Designing an antibody against an EexN family lipoprotein

Our target is an EexN family lipoprotein from Serratia fonticola, with this sequence: MKLKVMLLIISSILISGCGEEEVKSKQWWIEHPEETVNKYLECKKSGKDTPNCRNISDASIHLSKIHEPMKRIAKEEADKIKKDRGL

Our starting antibody Fv, numbered sequentially along each chain, is: VH: QVQLVQSGAEVKKPGSSVKVSCKASGGSFSKSIIGWVRQAPGQGLEWVGSVIPLWGRKNYARKFQGRVTITADKSSNIAYMELTSLRFEDTAVYYCARSRGLGNSILAYGLYSAMEVWGQGTTVTVSS VL: QSALTQPPSASGSPGQSVTISCTGTYNDDGDFDFVSWYQQHAGKVPKLMIFEVSRRPSGVPDRFSGSKSGNTASLTVSGLQAEDEADYYCSSYDEDDQEIVFGGGTKLTVL

Modelled complex:
Amino acid sequence: MKLKVMLLIISSILISGCGEEEVKSKQWWIEHPEETVNKYLECKKSGKDTPNCRNISDASIHLSKIHEPMKRIAKEEADKIKKDRGL
Amino acid sequence: QVQLVQSGAEVKKPGSSVKVSCKASGGSFSKSIIGWVRQAPGQGLEWVGSVIPLWGRKNYARKFQGRVTITADKSSNIAYMELTSLRFEDTAVYYCARSRGLGNSILAYGLYSAMEVWGQGTTVTVSS
Amino acid sequence: QSALTQPPSASGSPGQSVTISCTGTYNDDGDFDFVSWYQQHAGKVPKLMIFEVSRRPSGVPDRFSGSKSGNTASLTVSGLQAEDEADYYCSSYDEDDQEIVFGGGTKLTVL
Repeated sequence: MKLKVMLLIISSILISGCGEEEVKSKQWWIEHPEETVNKYLECKKSGKDTPNCRNISDASIHLSKIHEPMKRIAKEEADKIKKDRGL
Repeated sequence: QVQLVQSGAEVKKPGSSVKVSCKASGGSFSKSIIGWVRQAPGQGLEWVGSVIPLWGRKNYARKFQGRVTITADKSSNIAYMELTSLRFEDTAVYYCARSRGLGNSILAYGLYSAMEVWGQGTTVTVSS
Repeated sequence: QSALTQPPSASGSPGQSVTISCTGTYNDDGDFDFVSWYQQHAGKVPKLMIFEVSRRPSGVPDRFSGSKSGNTASLTVSGLQAEDEADYYCSSYDEDDQEIVFGGGTKLTVL
């Protein structure tokens, strides 16, 4: 097996085995709406300030206008705020 | 007690840039909304843009897109508004203002719009 | 909705009531659930008087009240006093453009 193939296998194993999440660009998140929905929900639940949570902010706002799962989440957030405030 | 203290007045030439700072004390800075509102002499209030410091979520009024950058530094509790390519009509008092955030729910942004605490204002004068 | 329309002026005598309107162009009722009103005396910073249509922050007298009907919000100042002479701005959120919008302002004169 060539050295290049072993390096690729080792790199893949290290990413999976470390549990550390690869940081994706803002543009990557815009281009991957299902992943962005899942990541937004994770960021919302945790409240943690991570590079990926920063990078999905613009993507989530954009998708809330055009992507039905994110539209629904945005509506649910608004409805909850109104309910909590008795509106 | 929540307070917002802004940087001092600025005199700028057309085509230059200005960066106004807004230091917040009290309350949770990271989950609040910091908005920027300007008022030209004798004119009404005009929203420029806002930031939620938690993840740096930003919204800009369309009129200012391409010329404004709003940022927040959570370590110092300072928000910034930078306006570039200054024109004579950018002469105004620039206010920062704080709205209460509702935790981690950033998609309902506009529902946080009530600006409860205002900075003292920063006068920016654009003259040749 | 890209604009909020307010009358440019309003007036009343001490002790009377004055109502200032704020009308959007293409809102449903939900757009006006979070209307705010600001008072600004000459040379001073704006002050939040009403939020969420009808709620008052601590320290705002109950003679300031807010309401809405359809795409029109109203600020009513009752028991008018000389210190109520100021500019008043409504504000809401434009969901389509995701922008905070202010009305053009109403100069309230106490006669």

Every structure and binding outcome here comes from computational prediction rather than measurement.

We begin with three light-chain mutations: glycine 30 to leucine, glutamate 52 to aspartate and arginine 55 to tyrosine. In the model, they leave the binder about as sticky as before. Position 30 makes no steady contact either way, and Asp52 preserves the salt bridge to target Arg85. Tyr55 trades a hydrogen bond to that arginine's backbone for a glancing touch. The starting design remains the incumbent.

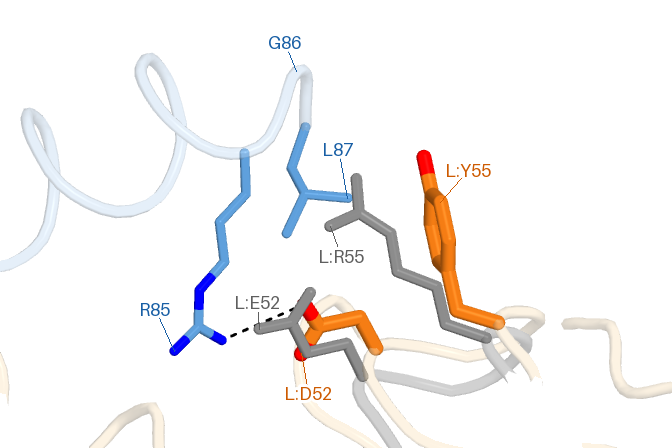
Light-chain glutamate 52 to aspartate and arginine 55 to tyrosine near target Arg85 and Leu87, with old side chains gray, new ones orange and the target blue. These views use one predicted model apiece and draw its polar contacts as dashes; a bond that most other predictions lack is treated as absent in the text.

Suppose the heavy chain acquires leucine 54 to isoleucine and arginine 57 to histidine, both in CDR-H2. The complex is predicted to be more stable. Arg57 lay against target Ser57 and Ile61; His57 keeps the Ile61 contact and hydrogen-bonds to target Asp58. Position 54 loses only faint contacts. The histidine looks the likelier contributor, but we cannot separate the two, and both enter the incumbent.

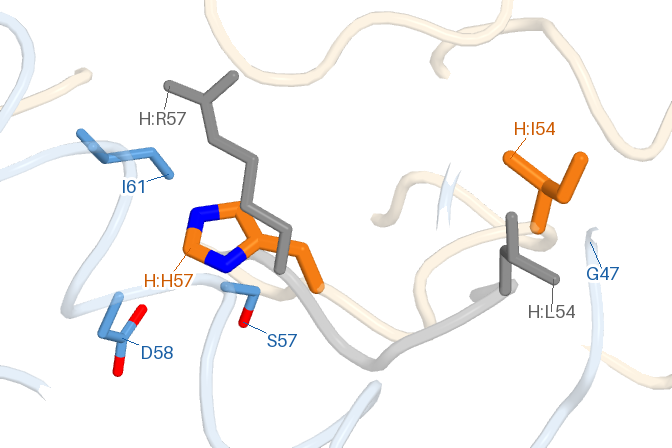
Heavy-chain arginine 57 to histidine and leucine 54 to isoleucine, with target Gly47, Ser57, Asp58 and Ile61.

Next, the binder is altered by light-chain glutamine 98 to aspartate, in CDR-L3. Its predicted grip tightens. The glutamine only grazed target Ile61, whereas the aspartate rests against target Lys65, which also gains a hydrogen bond from light-chain Tyr93. A negative charge plausibly suits this lysine, although no salt bridge appears. We keep Asp98.

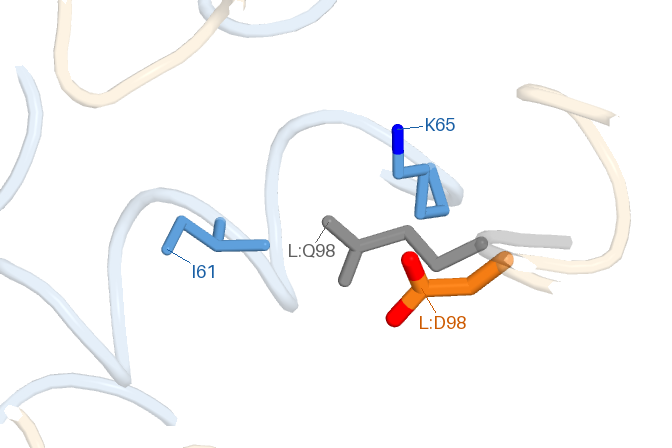
Light-chain glutamine 98 to aspartate near target Ile61 and Lys65, with the old binder laid onto the new pose.

Now we compare the incumbent with a variant carrying heavy-chain histidine 57 to tyrosine, heavy-chain leucine 107 to glutamate and light-chain arginine 55 to asparagine. Its computed binding is far worse, and it cannot be placed reliably. Leu107, in CDR-H3, normally sits among target Tyr40, Ile61, Met70, Ile73 and Ala74. Putting a charge in that greasy pocket, beside target Glu77, is my main suspect.

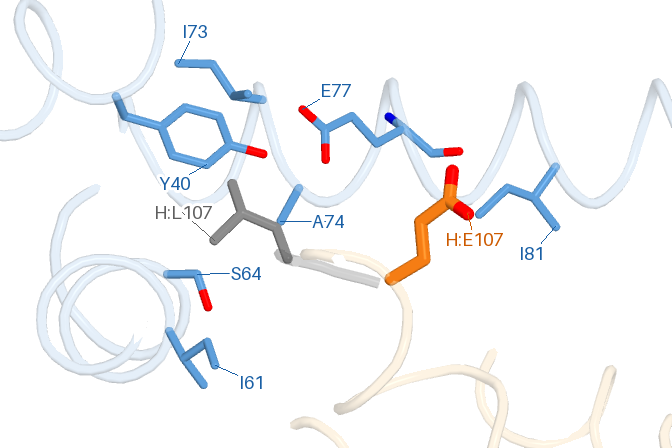
Heavy-chain leucine 107 to glutamate, laid onto the earlier design's pose among target Tyr40, Ile61, Ile73, Ala74 and Glu77.

Together, heavy-chain tryptophan 55 to tyrosine and isoleucine 106 to phenylalanine render the modelled binder much less sticky. Tyr55 still touches target Ser57, but loses the tryptophan's contact with Ile61 and its backbone hydrogen bond to Lys26. Phe106 meets the same target residues as the isoleucine: Tyr40, Ser57 and Ile61. Hydrogen bonds to target Glu77 and Lys65 vanish elsewhere, and we cannot blame either mutation individually.

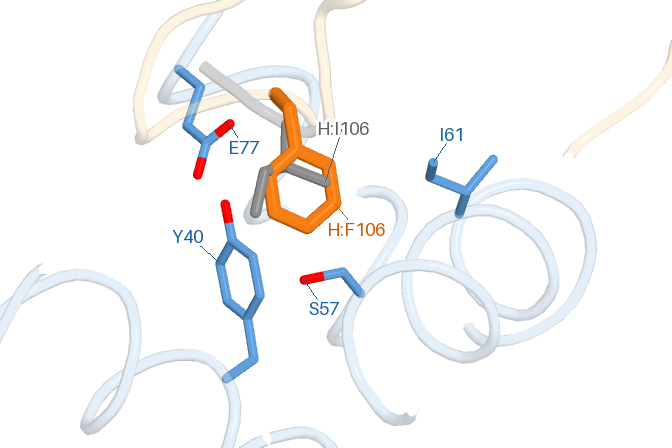
Heavy-chain isoleucine 106 to phenylalanine, with target Tyr40, Ser57, Ile61 and Glu77.

If we change only heavy-chain alanine 108 to glycine, the predicted complex becomes far less stable. The alanine's methyl group rested on target Ala78. Glycine makes no steady contact, the pose shifts, and heavy-chain Leu107 and Tyr109 lose contacts too. That one methyl probably helps seat the loop, and glycine's flexibility may add to the cost.

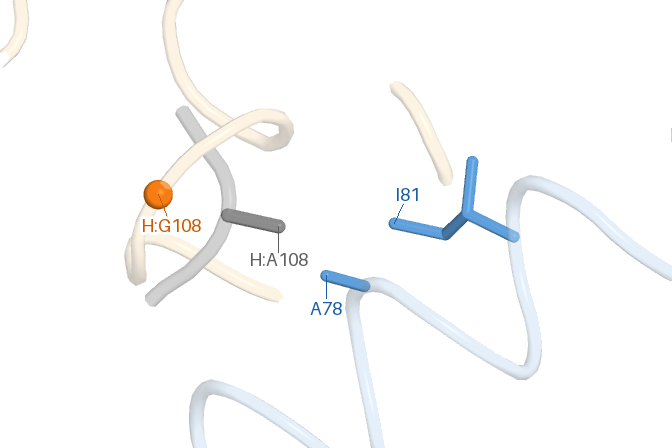
Heavy-chain alanine 108 to glycine beside target Ala78 and Ile81.

The following trial pairs heavy-chain alanine 108 to glycine with heavy-chain asparagine 104 to aspartate. The modelled grip loosens greatly. Asp104 reaches target Lys44, where the asparagine had no steady partner, but the Ala78 contact is gone and the pose moves again. Heavy-chain Leu111 also leaves target Ile81. The new contact evidently cannot make up for the glycine.

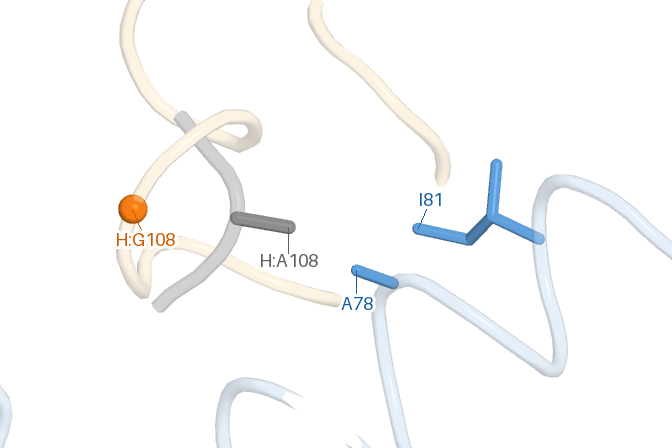
Heavy-chain alanine 108 to glycine in the paired variant, with target Ala78 and Ile81.

Take the variant with heavy-chain histidine 57 to arginine and light-chain aspartate 98 to glycine. Its predicted binding falls far below the incumbent's. Arg57 touches target Ile61 but lacks the hydrogen bond to Asp58. Gly98 loses target Lys65, as does light-chain Tyr93. Two recently gained polar interactions disappear together, so the cost may be shared.

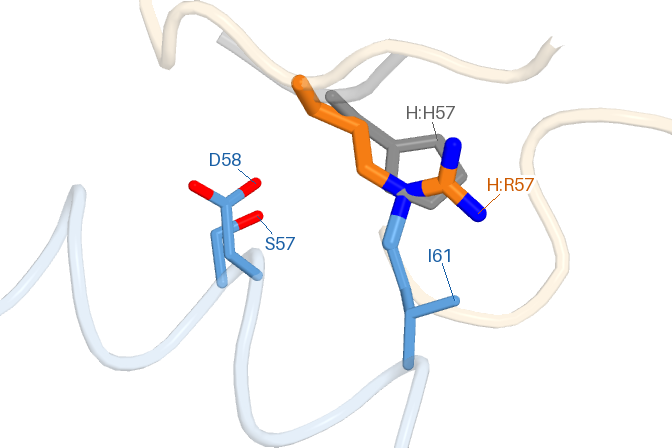
Heavy-chain histidine 57 to arginine near target Ser57, Asp58 and Ile61, with the old binder laid onto the new pose.

Heavy-chain histidine 57 to valine, with light-chain phenylalanine 34 to tyrosine, makes the binder less sticky in the prediction. Valine lies against target Ser57 and Ile61, but its side chain cannot hydrogen-bond to Asp58. In CDR-L1, Phe34 touched target Lys82 and Leu87, while Tyr34 holds neither. Perhaps the added hydroxyl fits poorly there, though either mutation could be responsible.

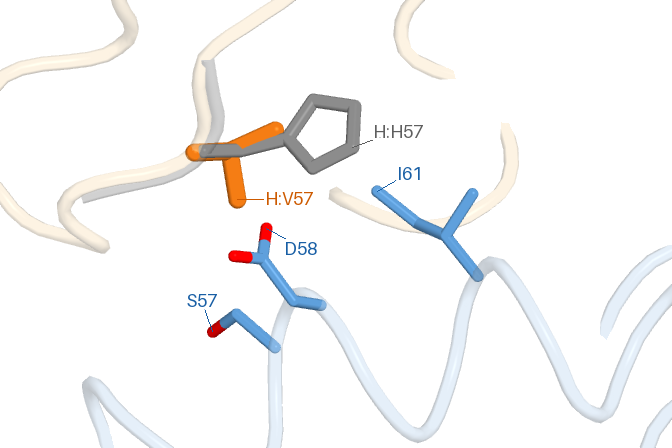
Heavy-chain histidine 57 to valine near target Ser57, Asp58 and Ile61, with the old binder laid onto the new pose.

Give the binder heavy-chain tyrosine 112 to arginine, light-chain aspartate 29 to valine and light-chain glutamate 95 to alanine, and we expect a far less stable complex. No trustworthy pose emerges. Tyr112 covered target Ile81, Glu95 had a backbone hydrogen bond with target Lys65, and Asp29 had no steady contact. All three mutations make the binder more positive, which may disagree with the target's lysines and arginines.

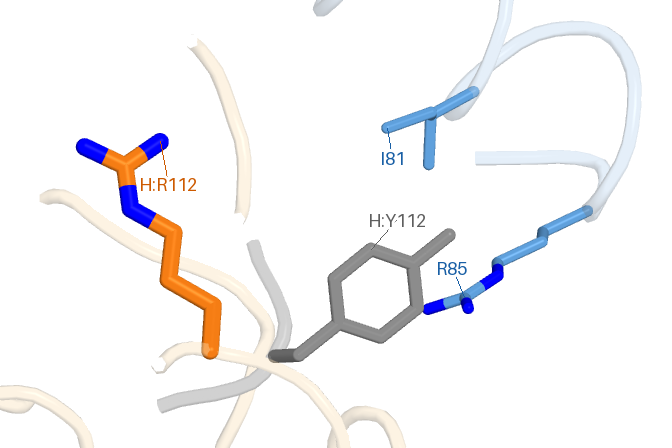
Heavy-chain tyrosine 112 to arginine, with target Ile81 and Arg85.

Here the binder is altered by heavy-chain asparagine 104 to aspartate alone. Its computed grip loosens. The aspartate does form a salt bridge with target Lys44, but heavy-chain Trp55 and Tyr109 lose target Ile61, and heavy-chain Leu107 loses target Glu77. In this setting, the attractive charge pair seems to come at the expense of neighboring packing.

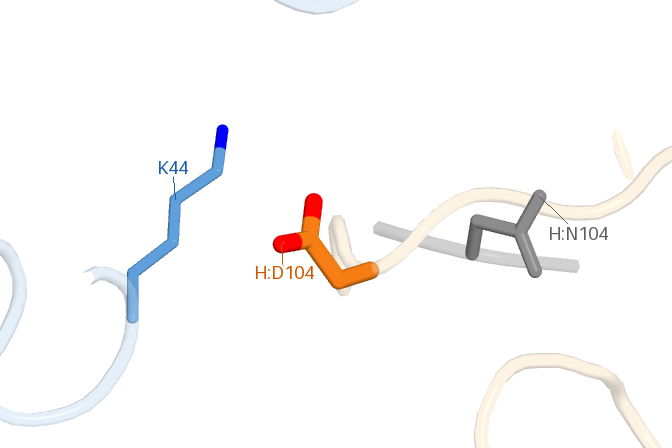
Heavy-chain asparagine 104 to aspartate beside target Lys44.

We then set light-chain aspartate 98 to asparagine against the incumbent. Predicted binding is worse. Asparagine has nearly the same shape but no charge, and it only brushes target Lys65, where aspartate sat firmly. Since glutamine also does less well here, and glycine loses the contact, we can infer that the negative charge matters.

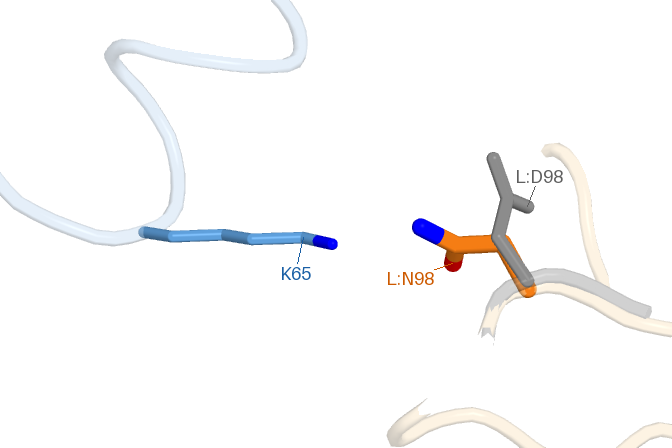
Light-chain aspartate 98 to asparagine near target Lys65, with the old binder laid onto the new pose.

Heavy-chain isoleucine 106 to serine and tyrosine 109 to phenylalanine leave the modelled binder far less sticky, with no dependable placement. Ile106 spanned target Tyr40, Ser57 and Ile61, and Tyr109 also leaned on Ile61. A small polar serine would cover that largely hydrophobic patch poorly, although the missing tyrosine hydroxyl could matter too.

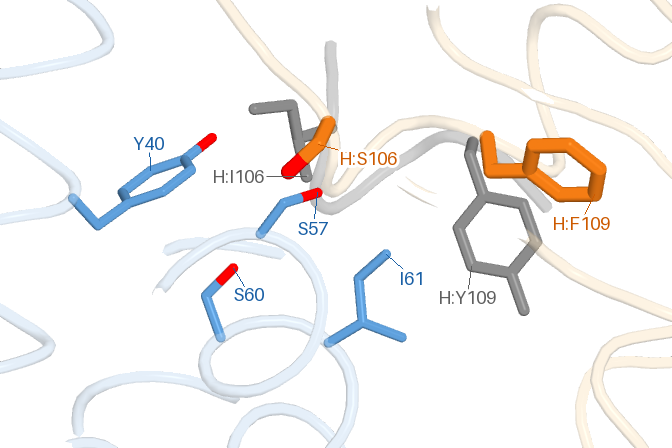
Heavy-chain isoleucine 106 to serine and tyrosine 109 to phenylalanine, with target Tyr40, Ser57, Ser60 and Ile61.

Suppose we combine heavy-chain histidine 57 to tyrosine, heavy-chain isoleucine 106 to phenylalanine and light-chain aspartate 96 to glutamate. The complex is predicted to be more stable. Tyr57 gives up the hydrogen bond to target Asp58 and lies on Ser57 and Ile61. Phe106 keeps the isoleucine's partners and adds a backbone hydrogen bond to target Glu77, while heavy-chain Trp55 settles against target Tyr40 and Cys43. Light-chain position 96 just skims target Lys65 either way.

All three join the incumbent. Both aromatic mutations appeared earlier in much weaker predicted binders, so their company evidently matters.

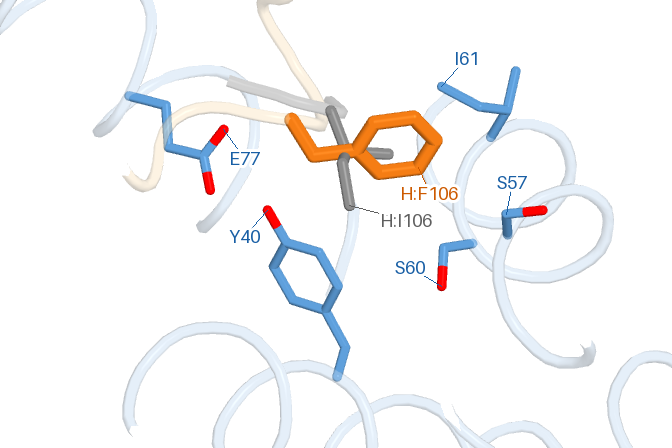
Heavy-chain isoleucine 106 to phenylalanine, with target Tyr40, Ser57, Ser60, Ile61 and Glu77.

This new incumbent is altered by heavy-chain tryptophan 55 to tyrosine. Its predicted grip stays about as it was. The smaller ring loses target Tyr40, Cys43 and Ile56, but the backbone hydrogen bond to target Ser57 survives. The contacts do not explain why that loss costs so little, or why Tyr55 with Phe106 fared so poorly before. Trp55 stays.

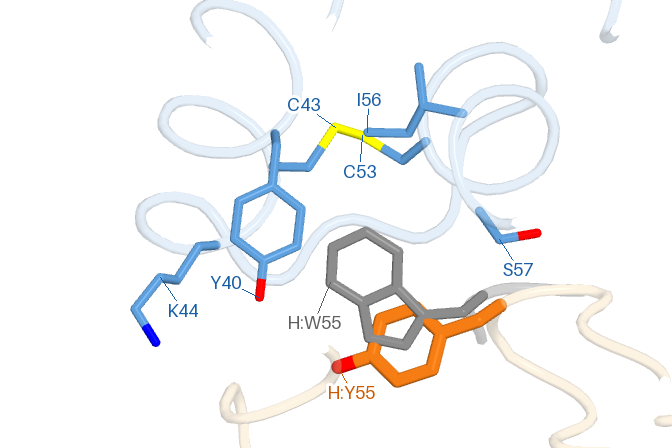
Heavy-chain tryptophan 55 to tyrosine, with target Tyr40, Cys43, Lys44, Cys53, Ile56 and Ser57.

Now consider heavy-chain glycine 101 to glutamate with heavy-chain asparagine 104 to aspartate. Computed binding is better than the incumbent's. Asn104 already touched target Lys44 in this design, and Asp104 adds a salt bridge and a backbone hydrogen bond, this time without losses elsewhere. Glu101 makes no steady contact, but could influence loop shape or overall charge. Because Asp104 alone was unfavorable earlier, the difference may lie in Glu101 or the intervening mutations. We carry both forward.

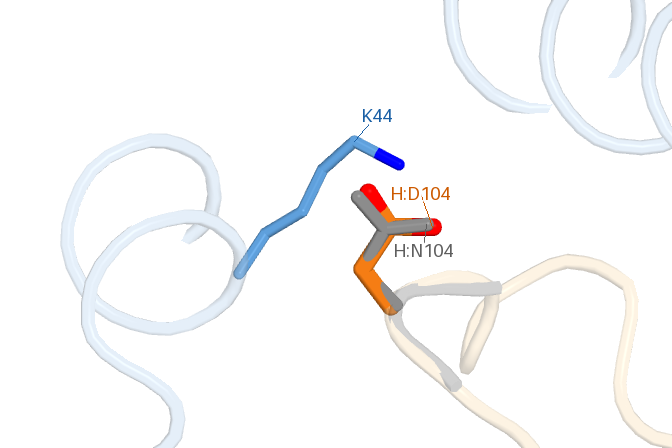
Heavy-chain asparagine 104 to aspartate in this variant, beside target Lys44.

Heavy-chain tyrosine 57 to glycine and leucine 107 to glutamine render the binder far less sticky in the model, which finds no convincing pose. Glycine removes the ring that lay on target Ser57 and Ile61, and glutamine offers a polar amide to the leucine's hydrophobic pocket. This echoes the glutamate at 107, although neither replacement is tested alone.

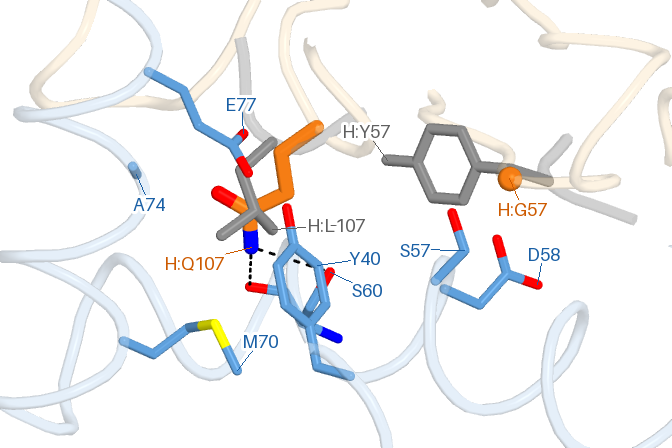
Heavy-chain leucine 107 to glutamine and tyrosine 57 to glycine, with target Tyr40, Ser57, Asp58, Ser60, Met70, Ala74 and Glu77.

If the heavy chain acquires tryptophan 55 to leucine, tyrosine 57 to leucine and serine 105 to alanine, the predicted complex is far less stable. Leu55 keeps only the backbone hydrogen bond to target Ser57, Leu57 touches only target Ile61, and position 105 moves from target Glu77 to Ile81. The salt bridge to target Lys44 breaks, and a new one to Lys65 does not compensate. Leucines may be too small to replace both rings.

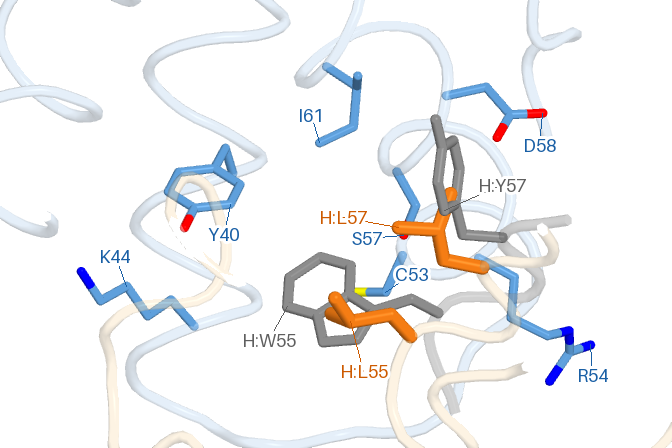
Heavy-chain tryptophan 55 to leucine and tyrosine 57 to leucine, with target Tyr40, Lys44, Ser57, Asp58 and Ile61.

Our best design is therefore the incumbent that gained Glu101 and Asp104. It also carries heavy-chain Ile54, Tyr57 and Phe106, and light-chain Glu96 and Asp98. It is predicted to bind far better than the start, with a confidently modelled interface.

Its sequence is: VH: QVQLVQSGAEVKKPGSSVKVSCKASGGSFSKSIIGWVRQAPGQGLEWVGSVIPIWGYKNYARKFQGRVTITADKSSNIAYMELTSLRFEDTAVYYCARSRELGDSFLAYGLYSAMEVWGQGTTVTVSS VL: QSALTQPPSASGSPGQSVTISCTGTYNDDGDFDFVSWYQQHAGKVPKLMIFEVSRRPSGVPDRFSGSKSGNTASLTVSGLQAEDEADYYCSSYDEEDDEIVFGGGTKLTVL

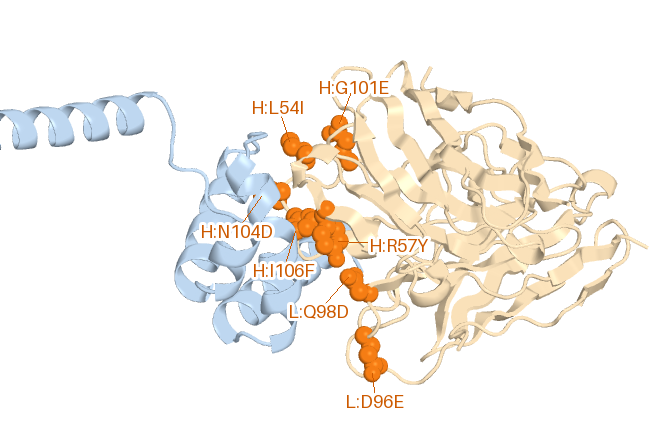
The whole final complex, with the target pale blue, the binder pale orange and side chains that differ from the start as orange spheres.

So what does this target want? The predictions favor a hydrophobic CDR-H3 laid against its helices. Heavy-chain Leu107 fills the pocket around target Tyr40, Ile61, Met70, Ile73 and Ala74, with a bulky nonpolar residue at 106 beside it and backbone hydrogen bonds to target Tyr40 and Glu77. Heavy-chain Ala108 supplies a methyl for target Ala78, while heavy-chain Leu111 and Tyr112 and light-chain Phe34 cover target Ile81. In CDR-H2, rings are favored: tryptophan at 55, or tyrosine in the right setting, and tyrosine or histidine at 57.

Around that core, the predictions favor acids facing the target's basic residues: light-chain Asp98 near Lys65, a light-chain acid at 52 for Arg85, and heavy-chain Asp104 for Lys44, which helps only in company. They argue against glycine at heavy-chain 108 and against neutralizing light-chain 98. Less certainly, since those mutations came in groups, they disfavor polar side chains at heavy-chain 106 and 107, stripping the CDR-H2 rings, and adding positive charge. And they favor a new salt bridge only when the surrounding packing survives.